User: The target is an archaeal DnaD N-terminal domain-containing protein.

Target sequence: MVDFACKEFQIEAVIKCGLNLTKAELLVLKHLLGHNNKWFTTEQIAADLSLDISTVQRSAKKLTEKKVLQKYQNNLEGGGYFFVYRIRNKREIRELIMEIIHSWVERVEKELIVWEEEQNIITVP

Starting minibinder: SLLEEIIKKLKNPDQKFFGYLLLIALARREGNPELAERYMEQFLRFLSRYAAGEGEDDDDDDDDDDSFFFNDANFTKRLRAFLRQLSAQ

Computed backbone of the complex, before any changes:
Amino acid sequence: MVDFACKEFQIEAVIKCGLNLTKAELLVLKHLLGHNNKWFTTEQIAADLSLDISTVQRSAKKLTEKKVLQKYQNNLEGGGYFFVYRIRNKREIRELIMEIIHSWVERVEKELIVWEEEQNIITVP
Amino acid sequence: SLLEEIIKKLKNPDQKFFGYLLLIALARREGNPELAERYMEQFLRFLSRYAAGEGEDDDDDDDDDDSFFFNDANFTKRLRAFLRQLSAQ
């Protein structure tokens, strides 16, 4: 399984670029990638990274909305609840990465057609 | 090809990013999936080096890190600028 040793920094690079992550968001991502079988609260992540809690909460929300993390709601017996977060499994992350790259290629394919038509209009013998 | 040589010589990461994507797109258009896969591998290695090699002045974030890949409008605008610069070469 050669690809798993190299894929961590490839995963980080594509996700950072494709989702335009801030420095804080990348730190949260890297932390959860390194502990890929553990569930975290935002308080745990903030303490581990020495980041402000509101920054971590926004980061976890964005990463969940972008399908990088999964979120689970734990309900408390007295009412109330809290959320825990974990990186999605490797297959899901690989699918996300390939979707990002293919979307970039499709946009280039579309723009190439437009650009070629503009060249034909501008080019006069 | 000639385009491959031009893209290989590009030093700007933004230009390399779009250059690799262009090579992939052209290979797909010509129905050459093996070539498209080879360019994809080169692209992934470029992205890995970019993420790893950008550690020199990490204290001072780029002012416009959003401007690199942020949204559809910025992507299209930058792609069009890239293509325009290539045709001027």
């Amino acid at each position: 399984m050669v690809d798993f040793a190299c894929k961590e920094f490839q995963i980080e690079a594509v996700i950072k670029c494709g989702l335009n992550l801030t420095k804080a968001e990348l730190l949260v991502l890297k932390h959860l990638l390194g502990h890929n079988n553990k569930w975290f609260t935002t308080e745990q992540i903030a303490a581990d990274l020495s980041l402000d809690i509101s920054t971590v909460q926004r980061s976890a929300k964005k990463l969940t909305e972008k399908k990088v993390l999964q979120k689970y709601q734990n309900n408390l017996e007295g009412g109330g609840y809290f959320f825990v977060y974990r990186i999605r499994n490797k297959r899901e992350i690989r699918e996300l990465i390939m979707e990002i790259i293919h979307s970039w290629v499709e946009r280039v394919e579309k723009e190439l057609i437009v650009w070629e038509e503009e060249q034909n209009i501008i080019t006069v013998p | 090809s000639l385009l491959e040589e031009i893209i290989k010589k590009l030093k700007n990461p933004d230009q390399k990013f779009f250059g690799y994507l262009l090579l992939i797109a052209l290979a797909r258009r010509e129905g050459n999936p093996e070539l498209a896969e080879r360019y994809m591998e080169q692209f992934l290695r470029f992205l890995s080096r970019y993420a790893a090699g950008e550690g020199e002045d990490d204290d001072d974030d780029d002012d416009d890190d959003d401007s690199f890949f942020f949204n559809d409008a910025n992507f299209t605008k930058r792609l069009r600028a890239f293509l325009r610069q290539l045709s001027a070469q």

Model: All the structures and effects discussed here come from computation, not from experiment.

User: What happens with glutamine in place of both Leu22 and Ala25, and tryptophan in place of Tyr50, in the binder?

Model: Predicted binding is greatly reduced, so the starting design remains the parent. Gln22 still meets the target's Leu112, but Gln25 moves from target Val108 to Val105, and Trp50 finds no stable partner. The binder shifts, and other contacts along its second helix disappear. Polar amides probably suit this hydrophobic surface poorly, though no single mutation can be blamed.

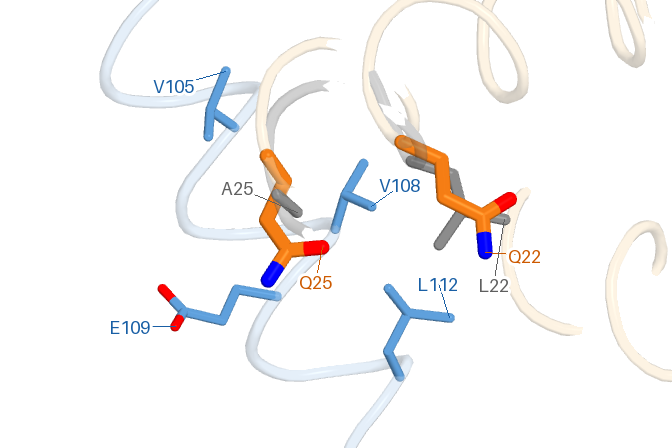
Glutamine in place of Leu22 and Ala25 near target Val105, Val108 and Leu112, with old side chains gray, new ones orange and target residues blue. Throughout, dashed lines are the polar contacts of just the one model drawn; the description keeps to bonds found in a majority of the models.

User: What about threonine in place of Asp66 and glutamate in place of Asp72?

Model: The pair is predicted to be tolerated, and the parent stays. Glu72 keeps the salt bridge to the target's Arg107, though not the aspartate's packing or backbone hydrogen bond. Retaining the charge may be enough. Position 66, in a loop, hardly reached the target to begin with.

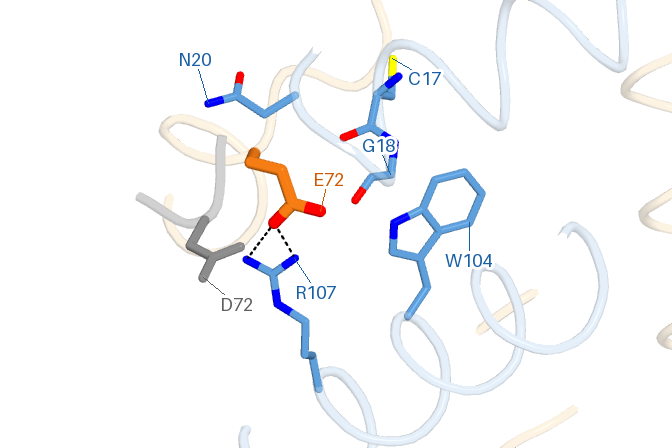
Glutamate in place of Asp72 near target Arg107 and Trp104, with the old binder laid onto the new pose.

User: And histidine in place of Arg29, glutamine in place of Thr76 and isoleucine in place of Leu83?

Model: Predicted binding is essentially unchanged, and none is kept. His29 loses the salt bridge to the target's Glu116. However, Gln76 hydrogen-bonds to target Glu111 and the Arg107 backbone, while Ile83 rests against Glu111 as well as Trp115. Gains and losses may cancel.

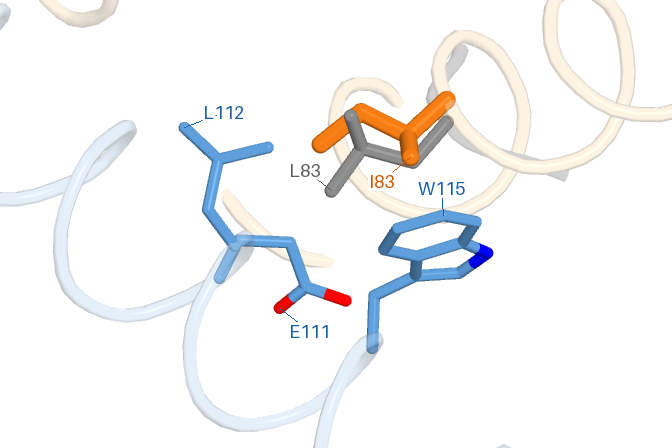
Isoleucine in place of Leu83, beside target Glu111, Leu112 and Trp115.

User: How does the binder fare with tyrosine in place of Phe17 and Asp66, and lysine in place of Leu22?

Model: It is a poorer predicted binder than the parent, which stands. Tyr17 still lies against the target's Trp104 and Lys22 against its Leu112, while Tyr66 makes no lasting contact. The pose changes, however. Bringing a hydroxyl and a charge up to hydrophobic residues could be the cost.

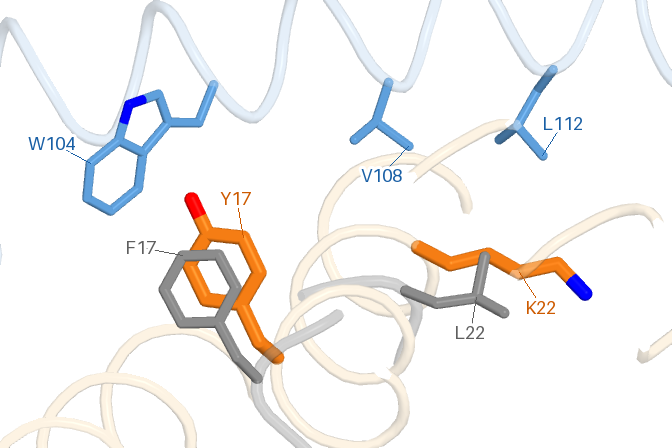
Lysine in place of Leu22 and tyrosine in place of Phe17, near target Trp104, Val108 and Leu112.

User: What does leucine in place of Arg28 do, with alanine in place of Gln85?

Model: Predicted binding stays about level, so the parent is retained. Leu28 gives up the salt bridge to the target's Glu109 and only grazes its Val105, suggesting that this bridge is dispensable. Neither residue at 85 engages the target.

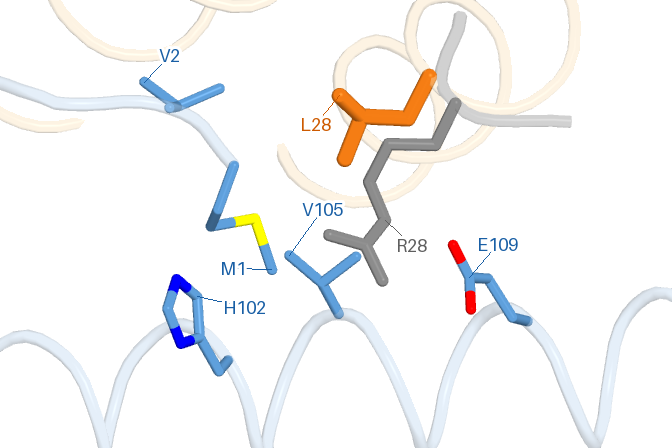
Leucine in place of Arg28, near target Val105 and Glu109.

User: Suppose we have valine in place of Ala25, alanine in place of Ser48 and phenylalanine in place of Leu83?

Model: This combination is predicted to be advantageous and becomes the parent. In the fourth helix, Leu83 packed only against the target's Trp115, whereas Phe83 spans Glu111, Leu112 and Trp115 and makes a backbone hydrogen bond to the tryptophan. Val25 trades target Val108 for Glu109, and Ala48 stays against target Phe9. The broad ring plausibly covers more surface, but the three mutations share the credit.

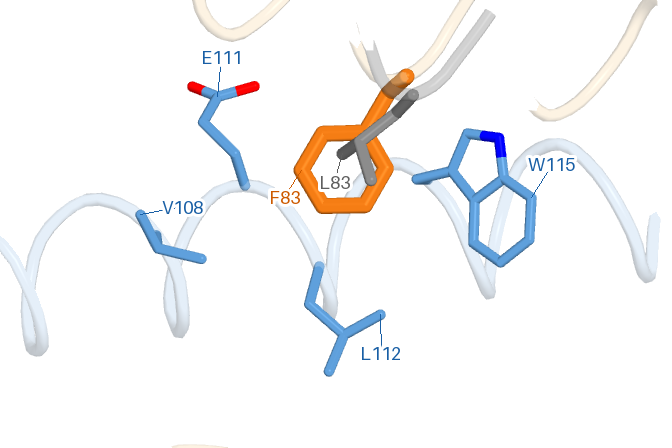
Phenylalanine in place of Leu83, among target Val108, Glu111, Leu112 and Trp115.

User: What follows from glutamine in place of Val25, histidine in place of Asn71 and valine in place of Phe83?

Model: The variant is less likely to bind, by the model, and is set aside. Val83 still reaches the target's Leu112 and Trp115 but loses Glu111 and the backbone hydrogen bond. Gln25 adds target Val105, and His71 has no regular partner. The smaller residue at 83 may leave space unfilled.

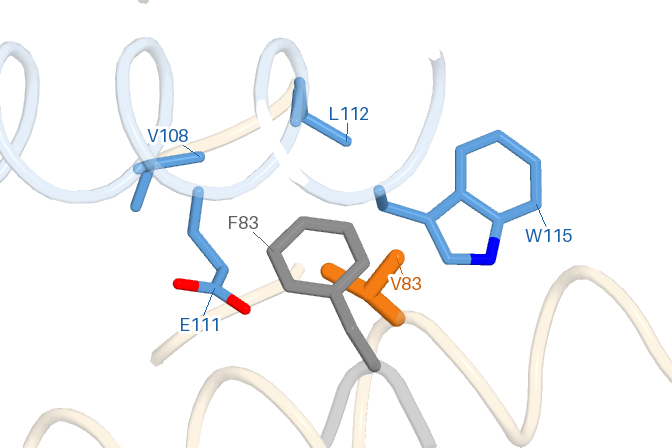
Valine in place of Phe83, near target Glu111, Leu112 and Trp115.

User: What about arginine in place of Phe17 and lysine in place of Ala51?

Model: Together they are predicted to be damaging, and the parent holds. Phe17 sat against the target's Trp104 and Ala51 against its Ala13. Both contacts vanish and the binder repositions, probably because long, charged side chains are poor substitutes at these nonpolar spots.

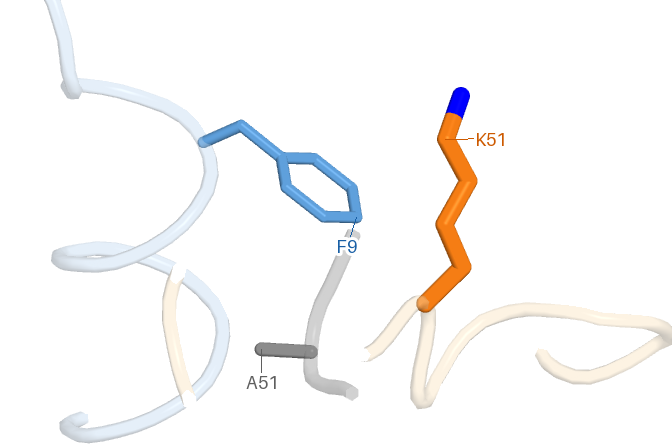
Lysine in place of Ala51, with target Phe9 drawn and the old binder laid onto the new pose.

User: And glutamine in place of Arg45, with leucine in place of Phe69?

Model: There is no real change in predicted binding, and the parent continues. Position 45 only brushes the target's Gln10 either way. Leu69 drops the ring's contact with target Cys17, so this loop contact seems to matter little.

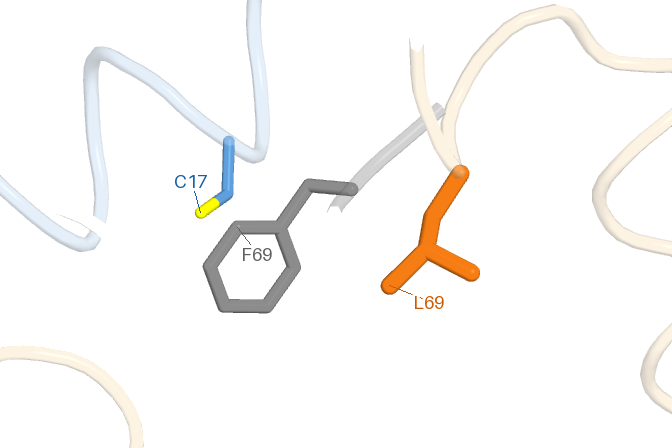
Leucine in place of Phe69, near target Cys17.

User: What is the effect of glutamate in place of Asp64?

Model: It is predicted to be tolerated but is not adopted. This loop residue scarcely met the target's Thr22, and the glutamate keeps the charge without settling on any partner.

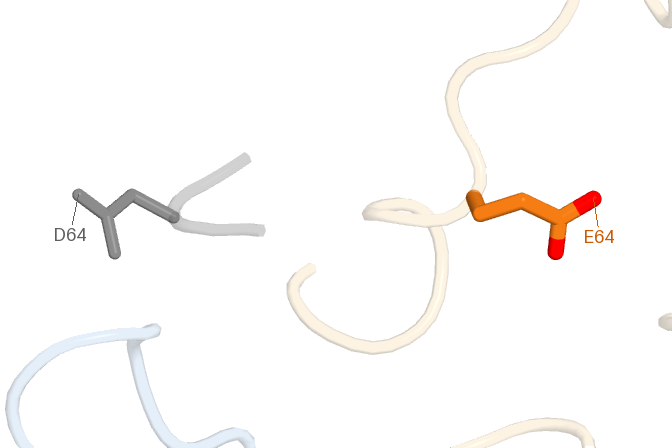
Glutamate in place of Asp64, with the old binder laid onto the new pose and no target residue close enough to draw.

User: How about tyrosine in place of Phe43 and Phe69, and glutamine in place of Phe75?

Model: Predicted binding is reduced, leaving the parent as it was. Phe75 lay against the target's Trp104 and Arg107, while Gln75 hardly reaches the tryptophan, and binder Leu47 loses it too. Tyr43 keeps Trp104 and adds target Ile101; Tyr69 leaves target Cys17. Thinner cover around Trp104 is a likely cause.

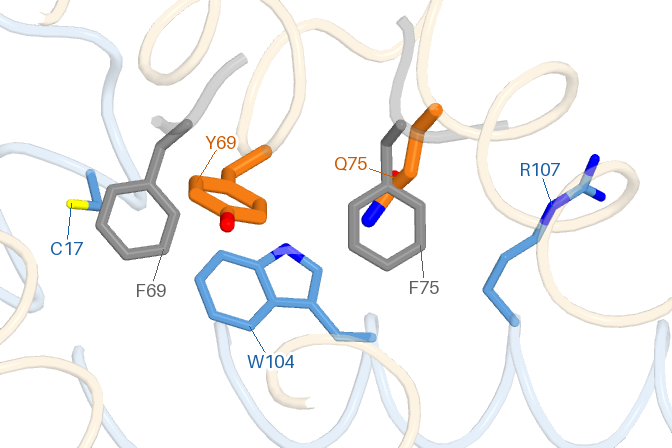
Tyrosine in place of Phe69 and glutamine in place of Phe75, near target Cys17, Trp104 and Arg107.

User: What does histidine in place of Leu86 do?

Model: It gives a poorer predicted binder and is dropped. Leu86 packed against the target's Trp115. Histidine does not, and neighboring binder Ser87 loses its hydrogen bond to that tryptophan. As the only mutation, it suggests that this end of the fourth helix needs a nonpolar partner for the indole ring.

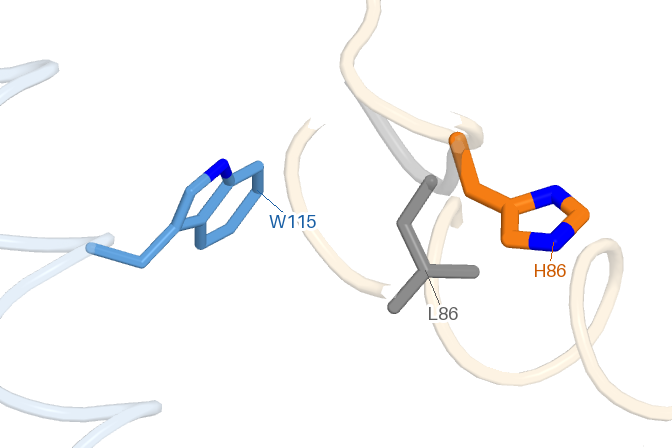
Histidine in place of Leu86, beside target Trp115.

User: And leucine in place of Ile24?

Model: Predicted binding is much the same, so the parent is kept. Leucine sits more fully against the target's Val105 than isoleucine did, but the extra contact brings no evident benefit.

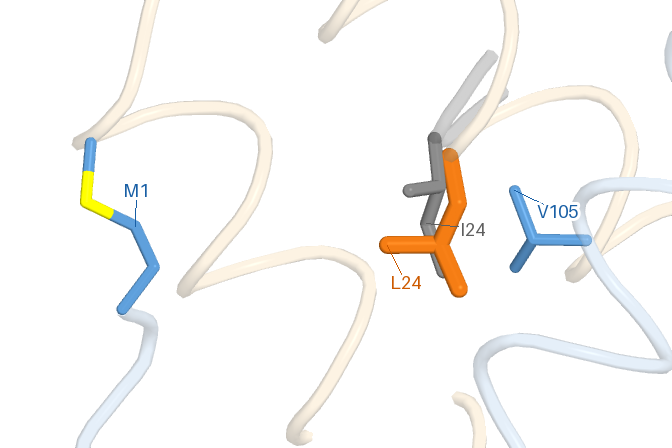
Leucine in place of Ile24, near target Met1 and Val105.

User: What happens with glutamate in place of Arg28 and glutamine in place of Glu54?

Model: Predicted binding is improved, and this variant is the new parent. Arg28 had already lost its salt bridge in the previous parent. Glu28 similarly skims the target's Met1 and Val105, adding Val2, while Gln54 comes just within reach of target Lys16. Such faint contacts do not explain the gain.

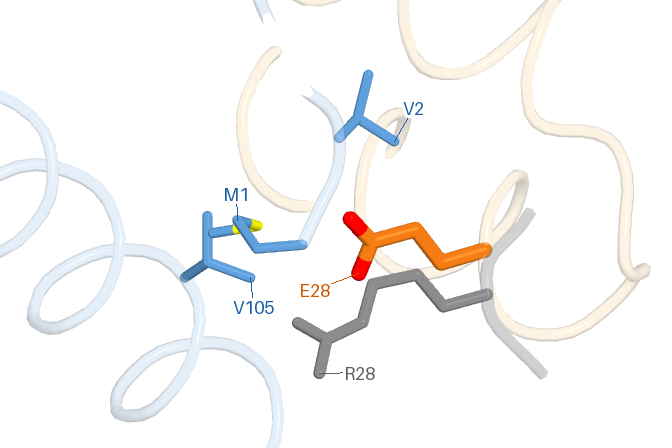
Glutamate in place of Arg28, near target Met1, Val2 and Val105.

User: What about glutamate in place of Asp72, with tyrosine in place of Leu79 and Arg80?

Model: These are predicted to be severely damaging and are not carried forward. Salt bridges to the target's Arg107 and Glu111, from positions 72 and 80 respectively, both break. Tyr79 keeps target Val108 and Glu111, but the binder moves and its Phe83 loses some contacts. Since Glu72 was tolerated earlier, the bulky tyrosines are the likelier cause.

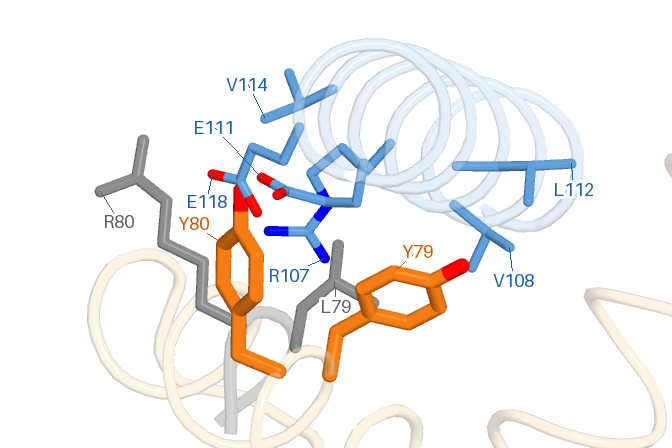
Tyrosine in place of Leu79 and Arg80, near target Arg107, Val108, Glu111 and Val114.

User: And aspartate in place of Glu28, methionine in place of Phe69 and tyrosine in place of Phe83?

Model: This set is predicted to be tolerated, with no change of parent. Tyr83 preserves the phenylalanine's contacts and adds a hydrogen bond to the backbone of the target's Val108. Asp28 and Met69 fall out of regular contact. Either aromatic ring appears to fit at 83.

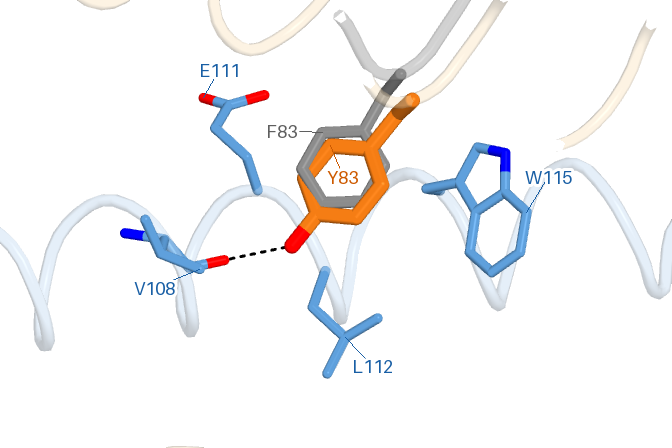
Tyrosine in place of Phe83, among target Val108, Glu111, Leu112 and Trp115.

User: How does the design do with methionine in place of Leu26, histidine in place of Ala51 and serine in place of Phe83?

Model: By the model it is less likely to bind, so the parent remains. Ser83 only grazes the target's Glu111 and Trp115. His51 keeps target Ala13 and adds target Leu26, while binder position 26 stays marginal. Losing the ring probably hurts, although histidine may contribute.

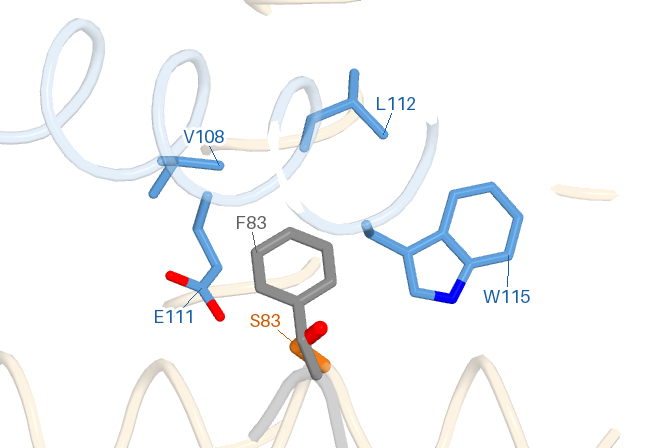
Serine in place of Phe83, near target Glu111, Leu112 and Trp115.

User: What does valine in place of Ala51 do?

Model: It makes a better predicted binder, which takes over as the parent. From the third helix, valine keeps the contact with the target's Ala13 and also packs against its Lys16. The gain belongs to this mutation alone, probably because a compact branched side chain fills a little more space.

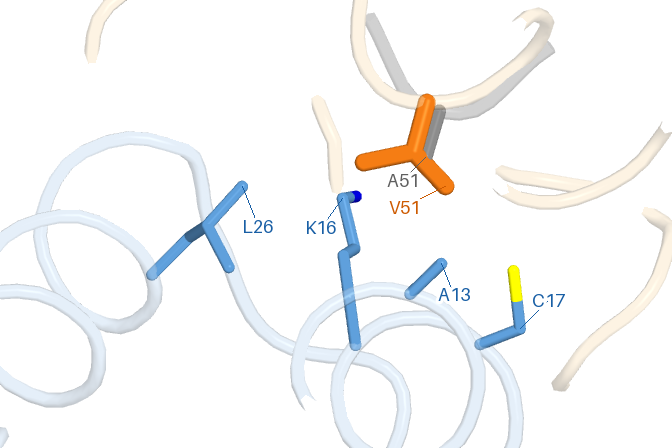
Valine in place of Ala51, near target Ala13, Lys16, Cys17 and Leu26.

User: And glutamate in place of Arg29, leucine in place of Val51 and aspartate in place of Ser87?

Model: Predicted binding is reduced, and the parent stands. Glu29 forfeits packing on the target's Leu112 and the salt bridge to Glu116, and brings a negative charge close to Glu109. Leu51 adds target Leu26. Asp87 keeps hydrogen bonds to target Trp115 and Gln119, but binder Leu2 and Leu86 lose the tryptophan. Because histidine was tolerated at 29, repulsion may matter more than the lost bridge, though the mutations cannot be separated.

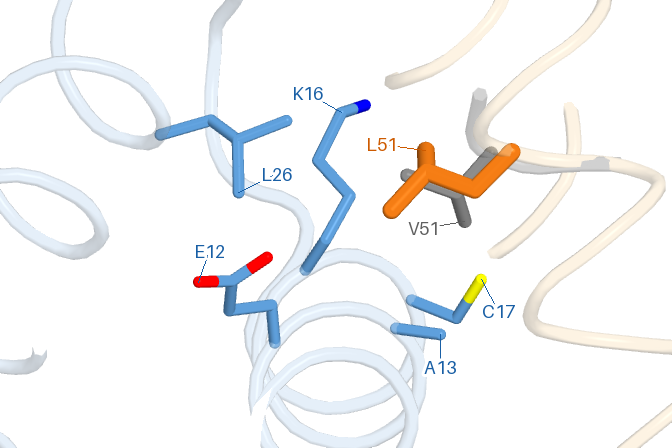
Leucine in place of Val51, near target Ala13, Lys16 and Leu26.

User: Which design is best overall?

Model: The current parent, carrying Val25, Glu28, Ala48, Val51, Gln54 and Phe83. It is a far better predicted binder than the starting design, with a confidently modelled interface.

Final sequence: SLLEEIIKKLKNPDQKFFGYLLLIVLAEREGNPELAERYMEQFLRFLARYVAGQGEDDDDDDDDDDSFFFNDANFTKRLRAFFRQLSAQ

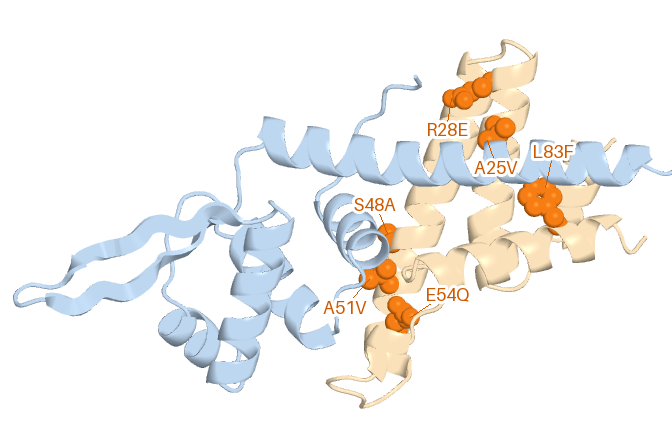
The final complex, with the target pale blue, the binder pale orange and side chains that differ from the start as orange spheres.

User: What does this target want from a binder?

Model: The predictions favor hydrophobic cover along the target helix bearing Trp104, Val108, Leu112 and Trp115. Binder Phe17, Leu21, Phe43, Leu47 and Phe75 surround Trp104, while Leu22 and Leu79 meet Val108. Target Trp115 is best served by an aromatic ring at binder position 83 and leucine at 86, with Ser87 supplying a hydrogen bond. Against target Ala13 and Lys16, compact valine is preferred at 51.

Charges complement this core in the models: an acid at binder position 72 for target Arg107, and arginines at 80 and 29 for target Glu111 and Glu116, although the latter bridge appears expendable. Binder loop positions 64, 66 and 69 seem permissive.

The predictions argue against histidine at 86 and, less certainly because those mutations came in groups, against polar or charged residues at 17, 22 and 75, small ones at 83, tyrosines at 79 and 80, and an acid at 29.